The target is a Sel1 repeat protein from Enterobacteriaceae, or possibly one domain of it, and the binder is a nanobody (VHH). The site is mostly helical, with a patch of hydrophobic side chains bordered by charged residues and largely polar loops.

Target sequence: MKYLFLFLLVFTSGAAVATEPGSQYQQQAEAGDRRAQYYLADTWVSSGDYQKAEYWAQKAAAQGDGDALALLAQLKIRNPQQADYPQARQLAEKAVEAGSKSGEIVLARVLVNRQAGATDVAHAITLLQDAARDSESDAAVDAQMLLGLIYASGVHGPEDDVKASEYFKGSSSLSRTAMPNTGPG

Starting nanobody: EVQLVESGGGLVQPGGSLTLSCAASGFTFRNYTMAWYRQAPGKKRELVAGILSKAFPNYADSVKGRFTISRDNAKNSVYLQMNSLRAEDTAVYYCAAREAFSPDPDKYQYWGQGTLVTVSS

Structure prediction before any mutation:
Amino acid sequence: MKYLFLFLLVFTSGAAVATEPGSQYQQQAEAGDRRAQYYLADTWVSSGDYQKAEYWAQKAAAQGDGDALALLAQLKIRNPQQADYPQARQLAEKAVEAGSKSGEIVLARVLVNRQAGATDVAHAITLLQDAARDSESDAAVDAQMLLGLIYASGVHGPEDDVKASEYFKGSSSLSRTAMPNTGPG
Amino acid sequence: EVQLVESGGGLVQPGGSLTLSCAASGFTFRNYTMAWYRQAPGKKRELVAGILSKAFPNYADSVKGRFTISRDNAKNSVYLQMNSLRAEDTAVYYCAAREAFSPDPDKYQYWGQGTLVTVSS
């Protein structure tokens, strides 16, 4: 009975620590820990606070974090109406140089988008195939989704519905709530 | 300047058929997922059908088997064939476009002004 009362007091506190996304990384991130800064930024993306995500991603990227560079690149193209494709490309290229698989995903998005200038779909496929290789990471899920879109849309050549379906099946096994109604039937 | 222009709405009897069209301009059409949404009076706007390509349409459960979405990339157009219409299909129908390769796939960026479909009982 005593421990139930203490638990309730924590949830009614005016401090938002118990409800703040990524609070387990906050002290380390403030102390300059590069990986904590990236994880905190990634947590803010998941919570939809893109200003806080950018703030912490910029700190991690300044320390050479490849995944943070990829996150910043993705923020630059998140809204297609306001996208900065030249800046996203530069950040994504630096992320790939730093070994980031998330960087490969974002660079591939830029390489297939005609609004970003001349396309290089073959290079995008190579990057996505590398990101998809034998990984349970979020990058492998995203890579399979993008490969499916490339073959379904025909941006590489004739549409290949069989390949598209196979890639979509691989990507959907991990996406529980965010899968759009535009997937394979 | 992006434009989505719907046409083909009107008054139709229950059990009847209607075809909606949407002409798109101002973007690379094949790079976009196209959709039809509808909004009945006093209700939230809801997805009716979406289409990435000929092989990848999707439908709301309430319209499966009755409605068919299609697209013609050469004409930059998307269509909604509506069969076996019911009073509950009465709504303003909107054409919408979402960039297929964007990182946020649930967000449609461009919307038409809508076309009214009335199914009188």
């Amino acid at each position: 009975m005593k421990y139930l009362f203490l638990f309730l007091l924590v949830f009614t506190s005016g401090a938002a620590v118990a409800t703040e996304p990524g609070s387990q990384y906050q002290q380390q991130a403030e102390a300059g820990d590069r990986r904590a800064q990236y994880y905190l930024a990634d947590t803010w993306v998941s919570s939809g606070d893109y200003q806080k995500a950018e703030y912490w991603a910029q700190k991690a990227a300044a320390q050479g974090d490849g995944d943070a560079l990829a996150l910043l690149a993705q923020l630059k193209i998140r809204n297609p109406q306001q996208a900065d494709y030249p800046q996203a490309r530069q950040l994504a290229e630096k992320a790939v140089e730093a070994g980031s698989k998330s960087g490969e995903i974002v660079l591939a998005r830029v390489l297939v988008n005609r609004q970003a200038g001349a396309t290089d779909v073959a290079h995008a496929i190579t990057l996505l195939q590398d990101a998809a290789r034998d990984s349970e990471s979020d990058a492998a899920v995203d890579a399979q989704m993008l490969l499916g879109l490339i073959y379904a849309s025909g941006v590489h050549g004739p549409e290949d519905d069989v390949k598209a379906s196979e890639y979509f099946k691989g990507s959907s096994s991990l996406s529980r709530t965010a899968m759009p109604n535009t997937g394979p039937g | 300047e992006v434009q989505l222009v719907e046409s083909g709405g009107g008054l139709v009897q229950p059990g009847g058929s209607l075809t909606l069209s949407c002409a798109a301009s101002g973007f690379t059409f094949r790079n976009y997922t196209m959709a039809w949404y509808r909004q009945a009076p006093g209700k939230k706007r809801e997805l009716v059908a979406g289409i990435l390509s000929k092989a990848f349409p999707n439908y709301a459960d309430s319209v499966k088997g009755r409605f068919t979405i299609s697209r013609d990339n050469a004409k930059n157009s998307v269509y909604l064939q509506m069969n076996s219409l019911r009073a509950e299909d009465t709504a303003v129908y909107y054409c919408a476009a979402r960039e297929a390769f964007s990182p946020d796939p649930d967000k449609y960026q461009y919307w038409g002004q809508g076309t009214l479909v009335t199914v009188s009982s």

All structures here, and every call on whether a swap helps, hurts or preserves binding, are computed rather than measured. Numbering runs sequentially along each chain and follows no antibody scheme.

In the starting model, the binder's CDR3 lays Phe101 against target Val112, Leu149, Ile150 and Val155, while CDR2 brings Leu52 and Phe56 to target Ala152 and Phe168. Each variant is made from the best design so far, called the baseline, and compared with it.

## Variant 1: Phe101Trp + Ser102Glu

Carrying Phe101Trp + Ser102Glu, the binder is predicted to hold the target more weakly than the baseline does. Both CDR3 positions originally hydrogen-bond to target Arg109 through their backbone, with the Phe101 ring resting on the hydrophobic patch.

The variant has no reliable docked arrangement, so there are no new contacts to inspect. Tryptophan may be too bulky for the patch, or glutamate may disturb the loop, but their effects cannot be separated. Neither swap is kept.

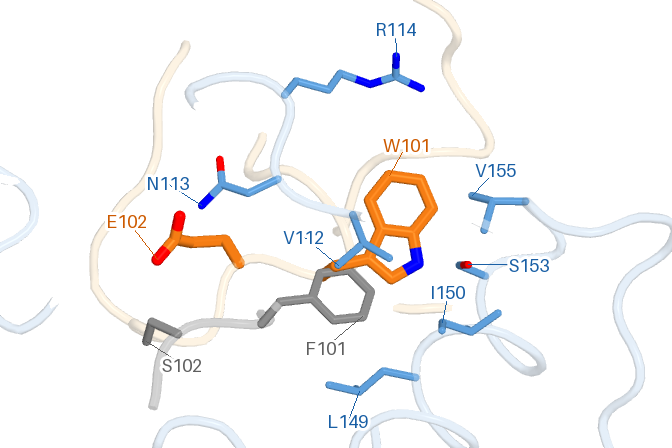
Phe101Trp, with the old side chain in gray, the new one in orange and target residues including Val112, Leu149, Ile150 and Val155 in blue. Dashes in these pictures mark polar contacts in a single prediction; the discussion ignores those that don't recur across predictions.

## Variant 2: Pro103Gln

Relative to the baseline, Pro103Gln is expected to bind worse. The CDR3 proline nestles against target Ile77, Arg78 and Arg109, whereas the glutamine version cannot be placed with confidence.

Proline restricts the backbone and offers a compact nonpolar ring, a good partner for isoleucine and the carbon stems of arginines. A flexible, polar glutamine plausibly gives up both advantages. Proline stays.

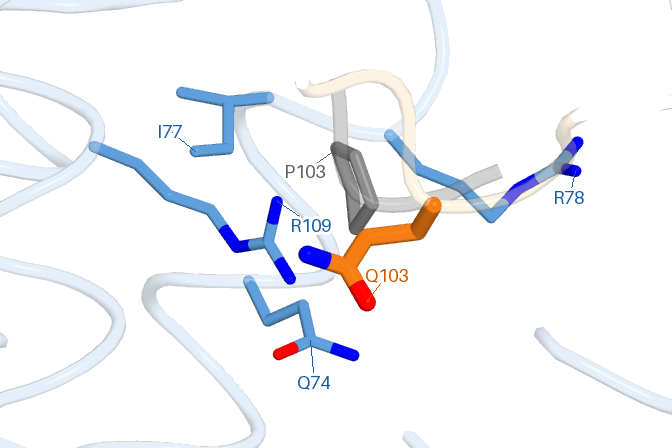
Pro103Gln laid onto the earlier design's pose, beside target Gln74, Ile77, Arg78 and Arg109.

## Variant 3: Pro57Thr + Ala100Leu

Pro57Thr + Ala100Leu greatly stabilizes the modelled complex. In CDR2, position 57 trades a glancing contact with target Gly183 for one with Met179. In CDR3, alanine only grazes target Leu149, and leucine grazes both Leu149 and Ser153. The binder also shifts, and its Leu52 now meets target Met179.

Such light contacts hardly explain so large a gain. Leucine adds nonpolar surface near the patch and threonine frees the CDR2 backbone, so the loops may seat better, but neither swap can be credited alone. Both enter the baseline.

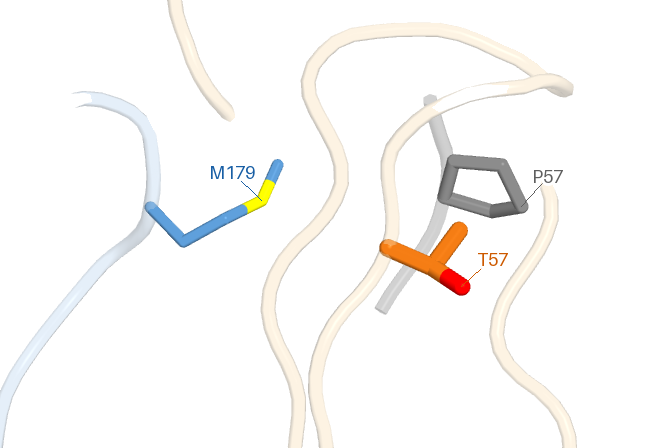
Pro57Thr beside target Met179.

## Variant 4: Asp106Ser

The binder is changed by Asp106Ser, with essentially no net effect on predicted binding. This CDR3 aspartate skims target Asn181, Gly183 and Pro184, and serine skims Thr182 instead. Elsewhere, binder Thr28 picks up a contact with target Arg114.

Neither side chain at 106 engages the target firmly, which suggests that the negative charge contributes little. The baseline keeps aspartate.

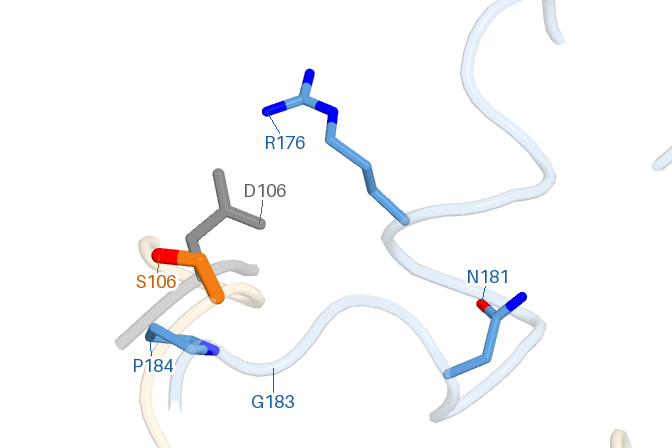
Asp106Ser with target Arg176, Asn181, Gly183 and Pro184.

## Variant 5: Glu99Asn + Asp106Asn

The Glu99Asn + Asp106Asn pair reduces computed affinity. Glu99 brushes target Pro80 and Asn113, and its replacement brushes those plus Gln115. Asn106 has no lasting contact with the target. Binder Thr28 gains target Arg114, while binder Leu52 loses target Met179.

Two negative charges leave CDR3 at once, which could alter how the loop sits, though these small contact changes identify no clear cause. The pair is dropped.

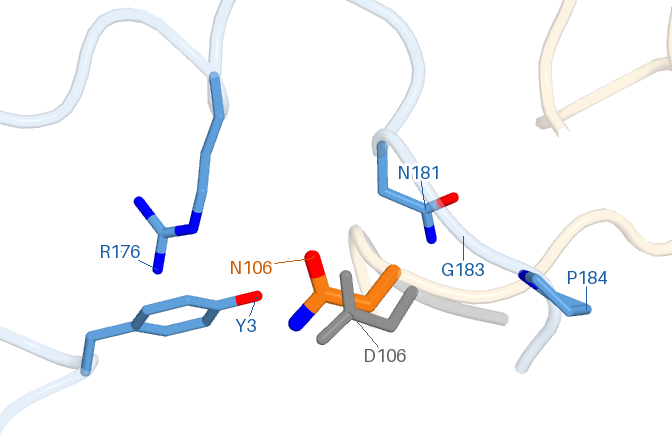
Asp106Asn with target residues including Arg176, Asn181, Gly183 and Pro184.

## Variant 6: Glu99Asn

With Glu99Asn alone, predicted binding stays about level with the baseline. Asn99 now rests against target Pro80 and hydrogen-bonds to Gln115, and binder Ser102 bonds to the backbone of target Arg78. Once again binder Thr28 gains target Arg114 and binder Leu52 loses target Met179.

Extra hydrogen bonds need not pay, since exposed polar groups already bond well to water. The previous loss now points to Asn106 or to the combination, and because serine is tolerated at 106, losing that charge alone is an unlikely explanation. Glu99 stays.

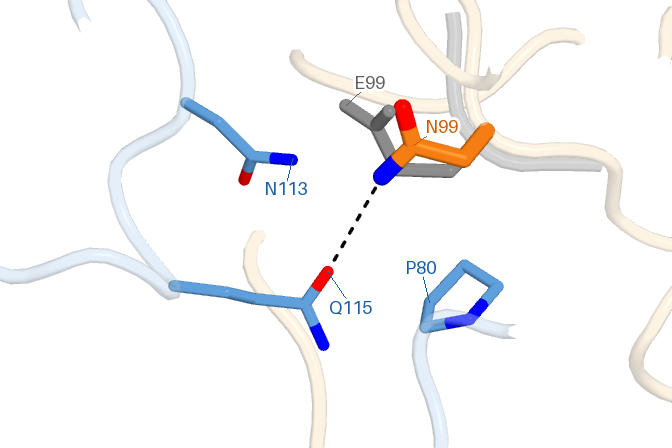
Glu99Asn with target Pro80, Asn113 and Gln115.

## Variant 7: Thr33Lys

Carrying Thr33Lys, the binder forms a stronger modelled interaction than the baseline. Neither threonine nor lysine at this CDR1 position holds a steady contact with the target. The changes lie elsewhere: binder Thr28 meets target Arg114, binder Asn31 hydrogen-bonds to the backbone of target Val112, and binder Leu52 lets go of target Met179.

The benefit therefore looks indirect, perhaps through the way CDR1 presents its other residues. Lys33 joins the baseline.

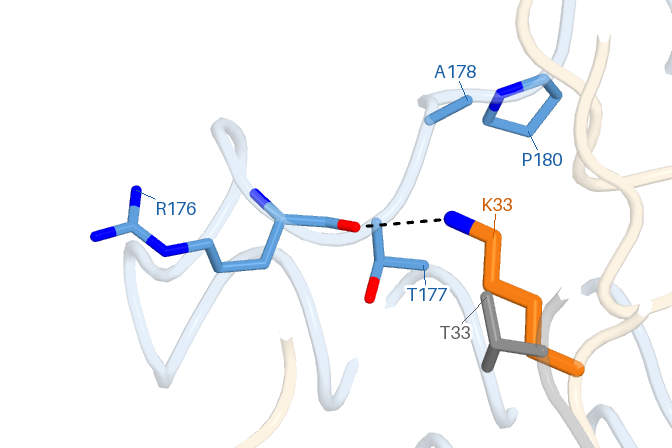
Thr33Lys with target Arg176, Thr177, Ala178 and Pro180.

## Variant 8: Phe56Leu + Phe101Met

Against the baseline, Phe56Leu + Phe101Met is predicted to bind far worse. Binder Phe56 lies against target Ala152, Asp161, Ala164, Phe168 and Pro180, while Phe101 covers target Val112, Leu149, Ile150 and Val155. With both rings gone, no dependable binding mode emerges.

Leucine and methionine are still hydrophobic, so the size and flat shape of phenylalanine probably matter at one or both positions. Both rings are retained.

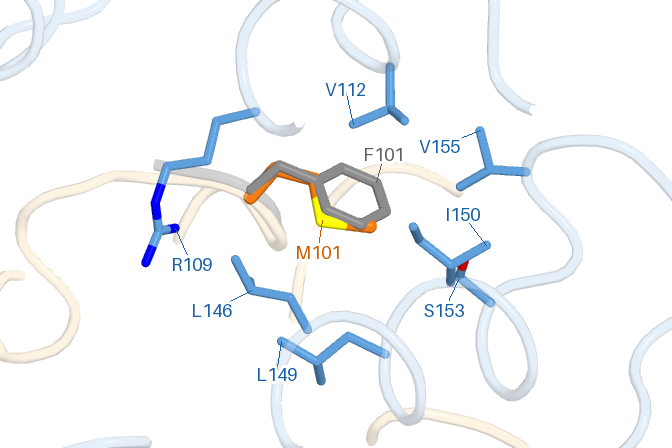
Phe101Met among target residues including Val112, Leu146, Leu149, Ile150 and Val155.

## Variant 9: Tyr59Asn + Leu100Gly

Tyr59Asn + Leu100Gly severely destabilizes the computed complex. Beforehand, Tyr59 in CDR2 only brushes target Asn181, and Leu100 lightly touches target Leu149 and Ser153. Afterwards, the binder's position is uncertain.

Those contacts seem too slight to account for the loss. Glycine may loosen the backbone next to binder Phe101, or the tyrosine may support the nanobody's own structure. Neither swap goes forward.

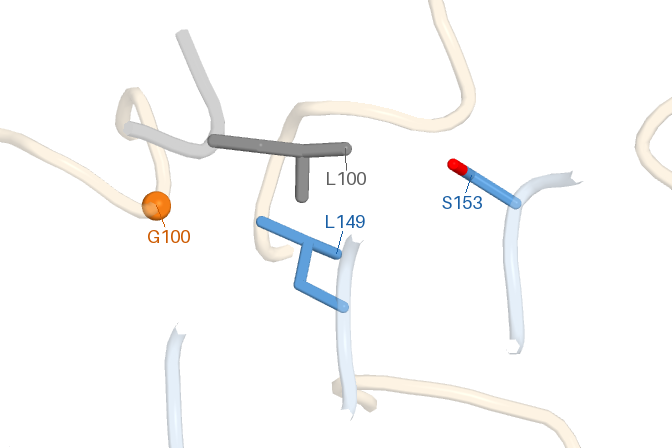
Leu100Gly beside target Leu149 and Ser153.

## Variant 10: Arg98Leu

The swap here is Arg98Leu, and predicted binding is impaired. Neither residue at this CDR3 position has a persistent target contact, yet the binder moves. Its Thr28 loses target Arg114, its Asn31 loses the bond to target Val112, and its Phe56 loses target Pro180.

Arginine may help organize the loops from within the nanobody, using polar interactions that leucine cannot make. The baseline keeps Arg98.

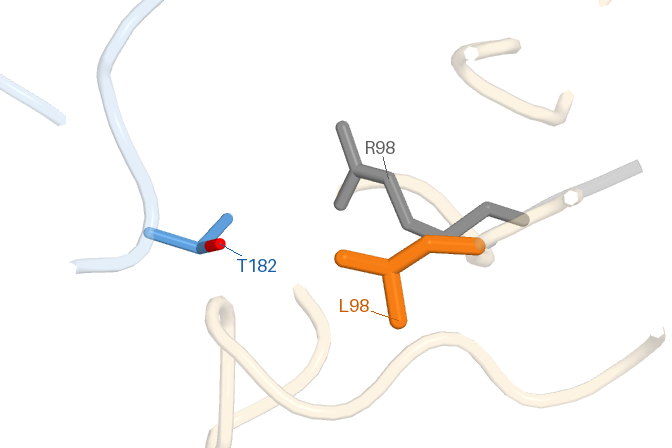
Arg98Leu with target Thr182.

## Variant 11: Leu52Ile

The Leu52Ile swap enhances expected affinity. In CDR2, leucine contacts target Ala152 and Phe168, whereas isoleucine keeps only Ala152.

The contacts alone do not explain the gain. Isoleucine has the same size and a similar hydrophobic character but branches closer to the backbone, which might steady CDR2 or fit better beside the small target alanine. Ile52 is carried forward.

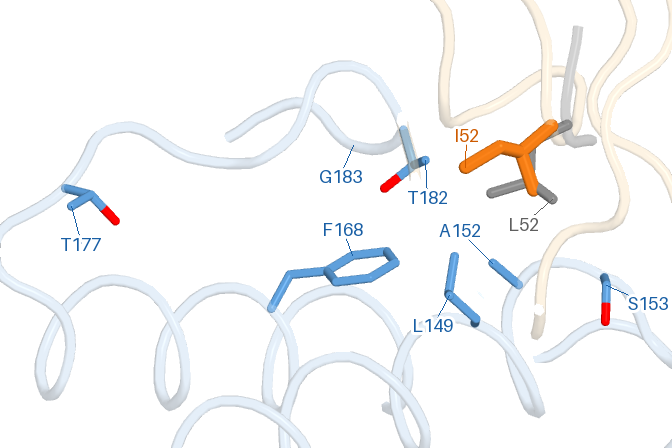
Leu52Ile with target residues including Leu149, Ala152, Ser153 and Phe168.

## Variant 12: Ile52Arg

With Ile52Arg, modelled binding deteriorates sharply from the baseline. Isoleucine sits against target Ala152, but the arginine variant finds no convincing placement.

Both leucine and isoleucine meet nonpolar target surface here. A long, charged side chain would probably crowd that space and lose its surrounding water without adequate compensation. Isoleucine stays.

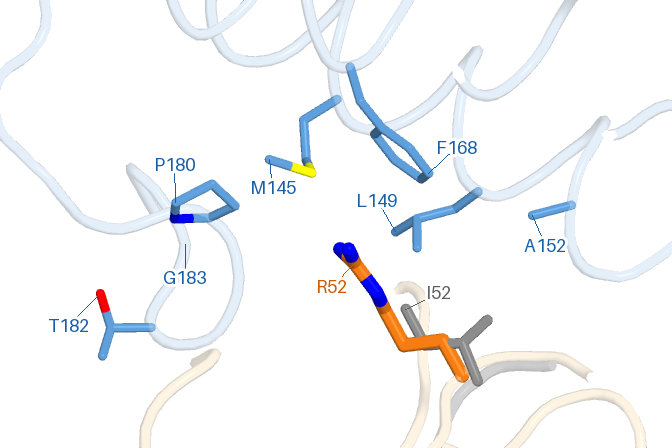
Ile52Arg with target residues including Met145, Leu149, Ala152 and Phe168.

## Variant 13: Lys33Ile

Carrying Lys33Ile, the binder makes a weaker predicted interaction than the baseline. Lysine by now grazes target Asn181, while isoleucine settles against Thr177. The binder shifts, gaining a hydrogen bond from its Glu99 to target Asn113 and closer contact between its Leu100 and target Ser153.

Meanwhile, CDR1 loses the Thr28 contact with target Arg114, the Asn31 bond to target Val112, and a salt bridge that the baseline makes from Arg30 to target Glu159. Better local packing seems to come at the expense of the rest of the loop. Lys33 is retained.

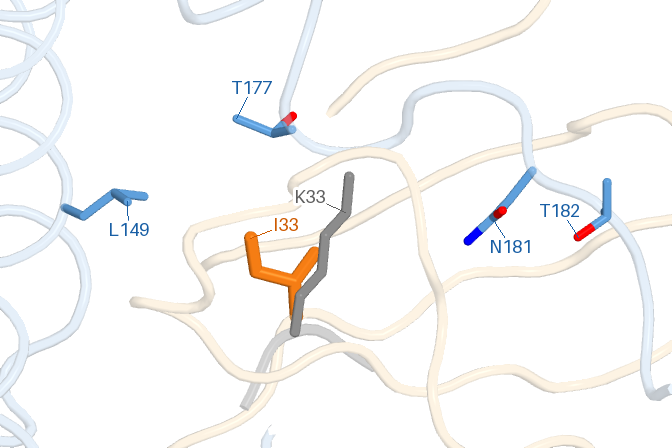
Lys33Ile with target Leu149, Thr177, Asn181 and Thr182.

## Variant 14: Lys33Ile + Pro103Tyr

Relative to the baseline, Lys33Ile + Pro103Tyr is expected to bind much worse. Pro103 fits against target Gln74, Ile77, Arg78 and Arg109. Tyrosine keeps Gln74 and Arg78 and adds a hydrogen bond to Gln74, but gives up Ile77 and Arg109. Ile33 has no stable target partner. In the shifted complex, binder Leu100 gains firmer contact with target Ser153, but binder Arg30 and Asn31 lose their links to target Ser153, Glu159 and Val112.

The drop exceeds that of Lys33Ile alone, suggesting that tyrosine adds its own cost. As with glutamine, proline's compact rigidity may be what is missing. Neither swap is kept.

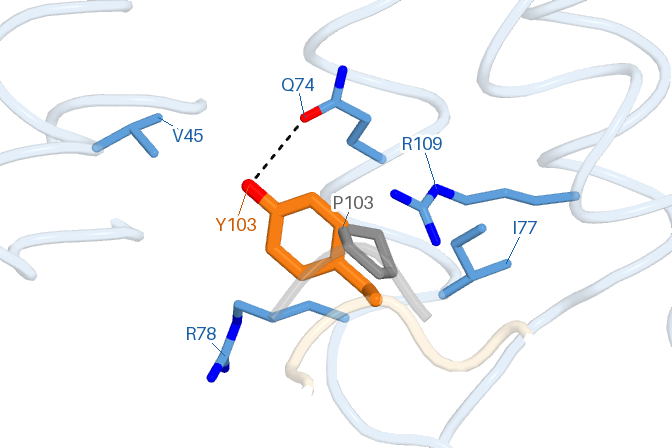
Pro103Tyr with target Val45, Gln74, Ile77, Arg78 and Arg109.

## Variant 15: Lys33Ile + Ala55Arg

Lys33Ile + Ala55Arg strongly destabilizes the predicted complex. Ala55 in CDR2 touches target Asp161, and arginine keeps that contact while adding a salt bridge. The binder moves, with Ile33 and Asn58 reaching target Met179 and Leu100 pressing against target Ser153. However, binder Thr28 leaves target Arg114, and binder Arg30 and Asn31 lose their bonds to the target backbone.

This too is a larger loss than with Lys33Ile alone. In this background, accommodating arginine apparently costs more than the salt bridge returns. The baseline stands.

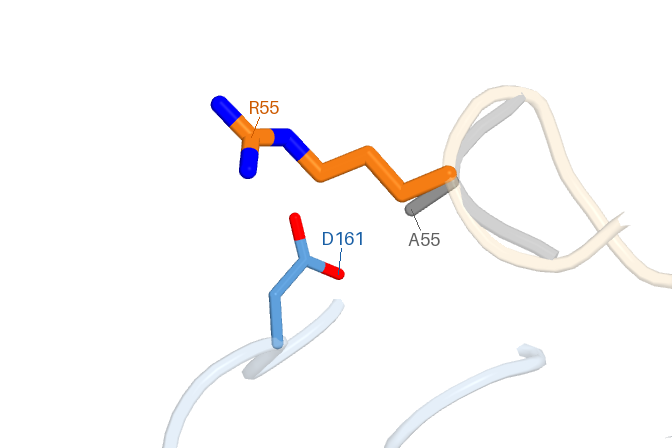
Ala55Arg beside target Asp161.

## The resulting design and what the target wants

The best design is variant 11, which carries Thr33Lys + Leu52Ile + Pro57Thr + Ala100Leu. It is predicted to bind far better than the starting nanobody, with moderate confidence in the modelled interface.

Final sequence: EVQLVESGGGLVQPGGSLTLSCAASGFTFRNYKMAWYRQAPGKKRELVAGIISKAFTNYADSVKGRFTISRDNAKNSVYLQMNSLRAEDTAVYYCAARELFSPDPDKYQYWGQGTLVTVSS

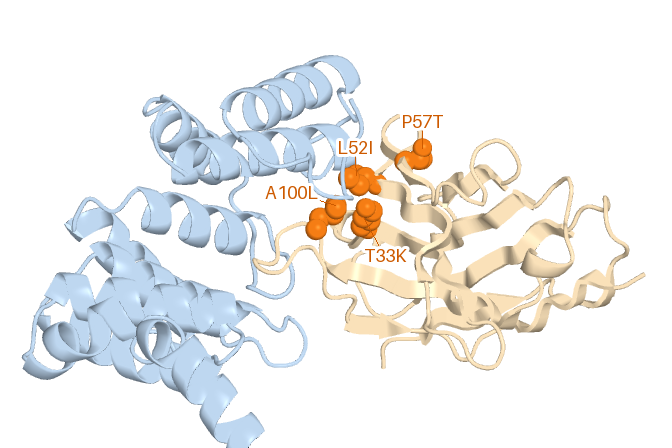
The whole final complex, with the target in pale blue, the binder in pale orange and side chains that differ from the start as orange spheres.

The predictions favor an interface built on two binder rings: Phe101 on the target patch of Val112, Leu149, Ile150 and Val155, and Phe56 beside target Ala152, Ala164 and Phe168. Both were only ever replaced alongside another swap, so their individual importance is inferred. Around them, the models prefer a compact proline at binder position 103 and a branched, nonpolar isoleucine at 52. Thr57 and Leu100 are favored as a pair.

At the polar rim, the favored arrangement lets binder Thr28, Arg30 and Asn31 reach target Arg114, Glu159 and the Val112 backbone. Binder Lys33 and Arg98 do better than the hydrophobic replacements tried, despite little direct contact, while Glu99Asn and Asp106Ser are each tolerated alone.

The predictions argue against arginine at binder position 52, glutamine or tyrosine at 103, asparagine at both 99 and 106, and trimming Tyr59 and Leu100 together. They also disfavor gaining a hydrogen bond or salt bridge at the price of shifting the binder off its CDR1 contacts.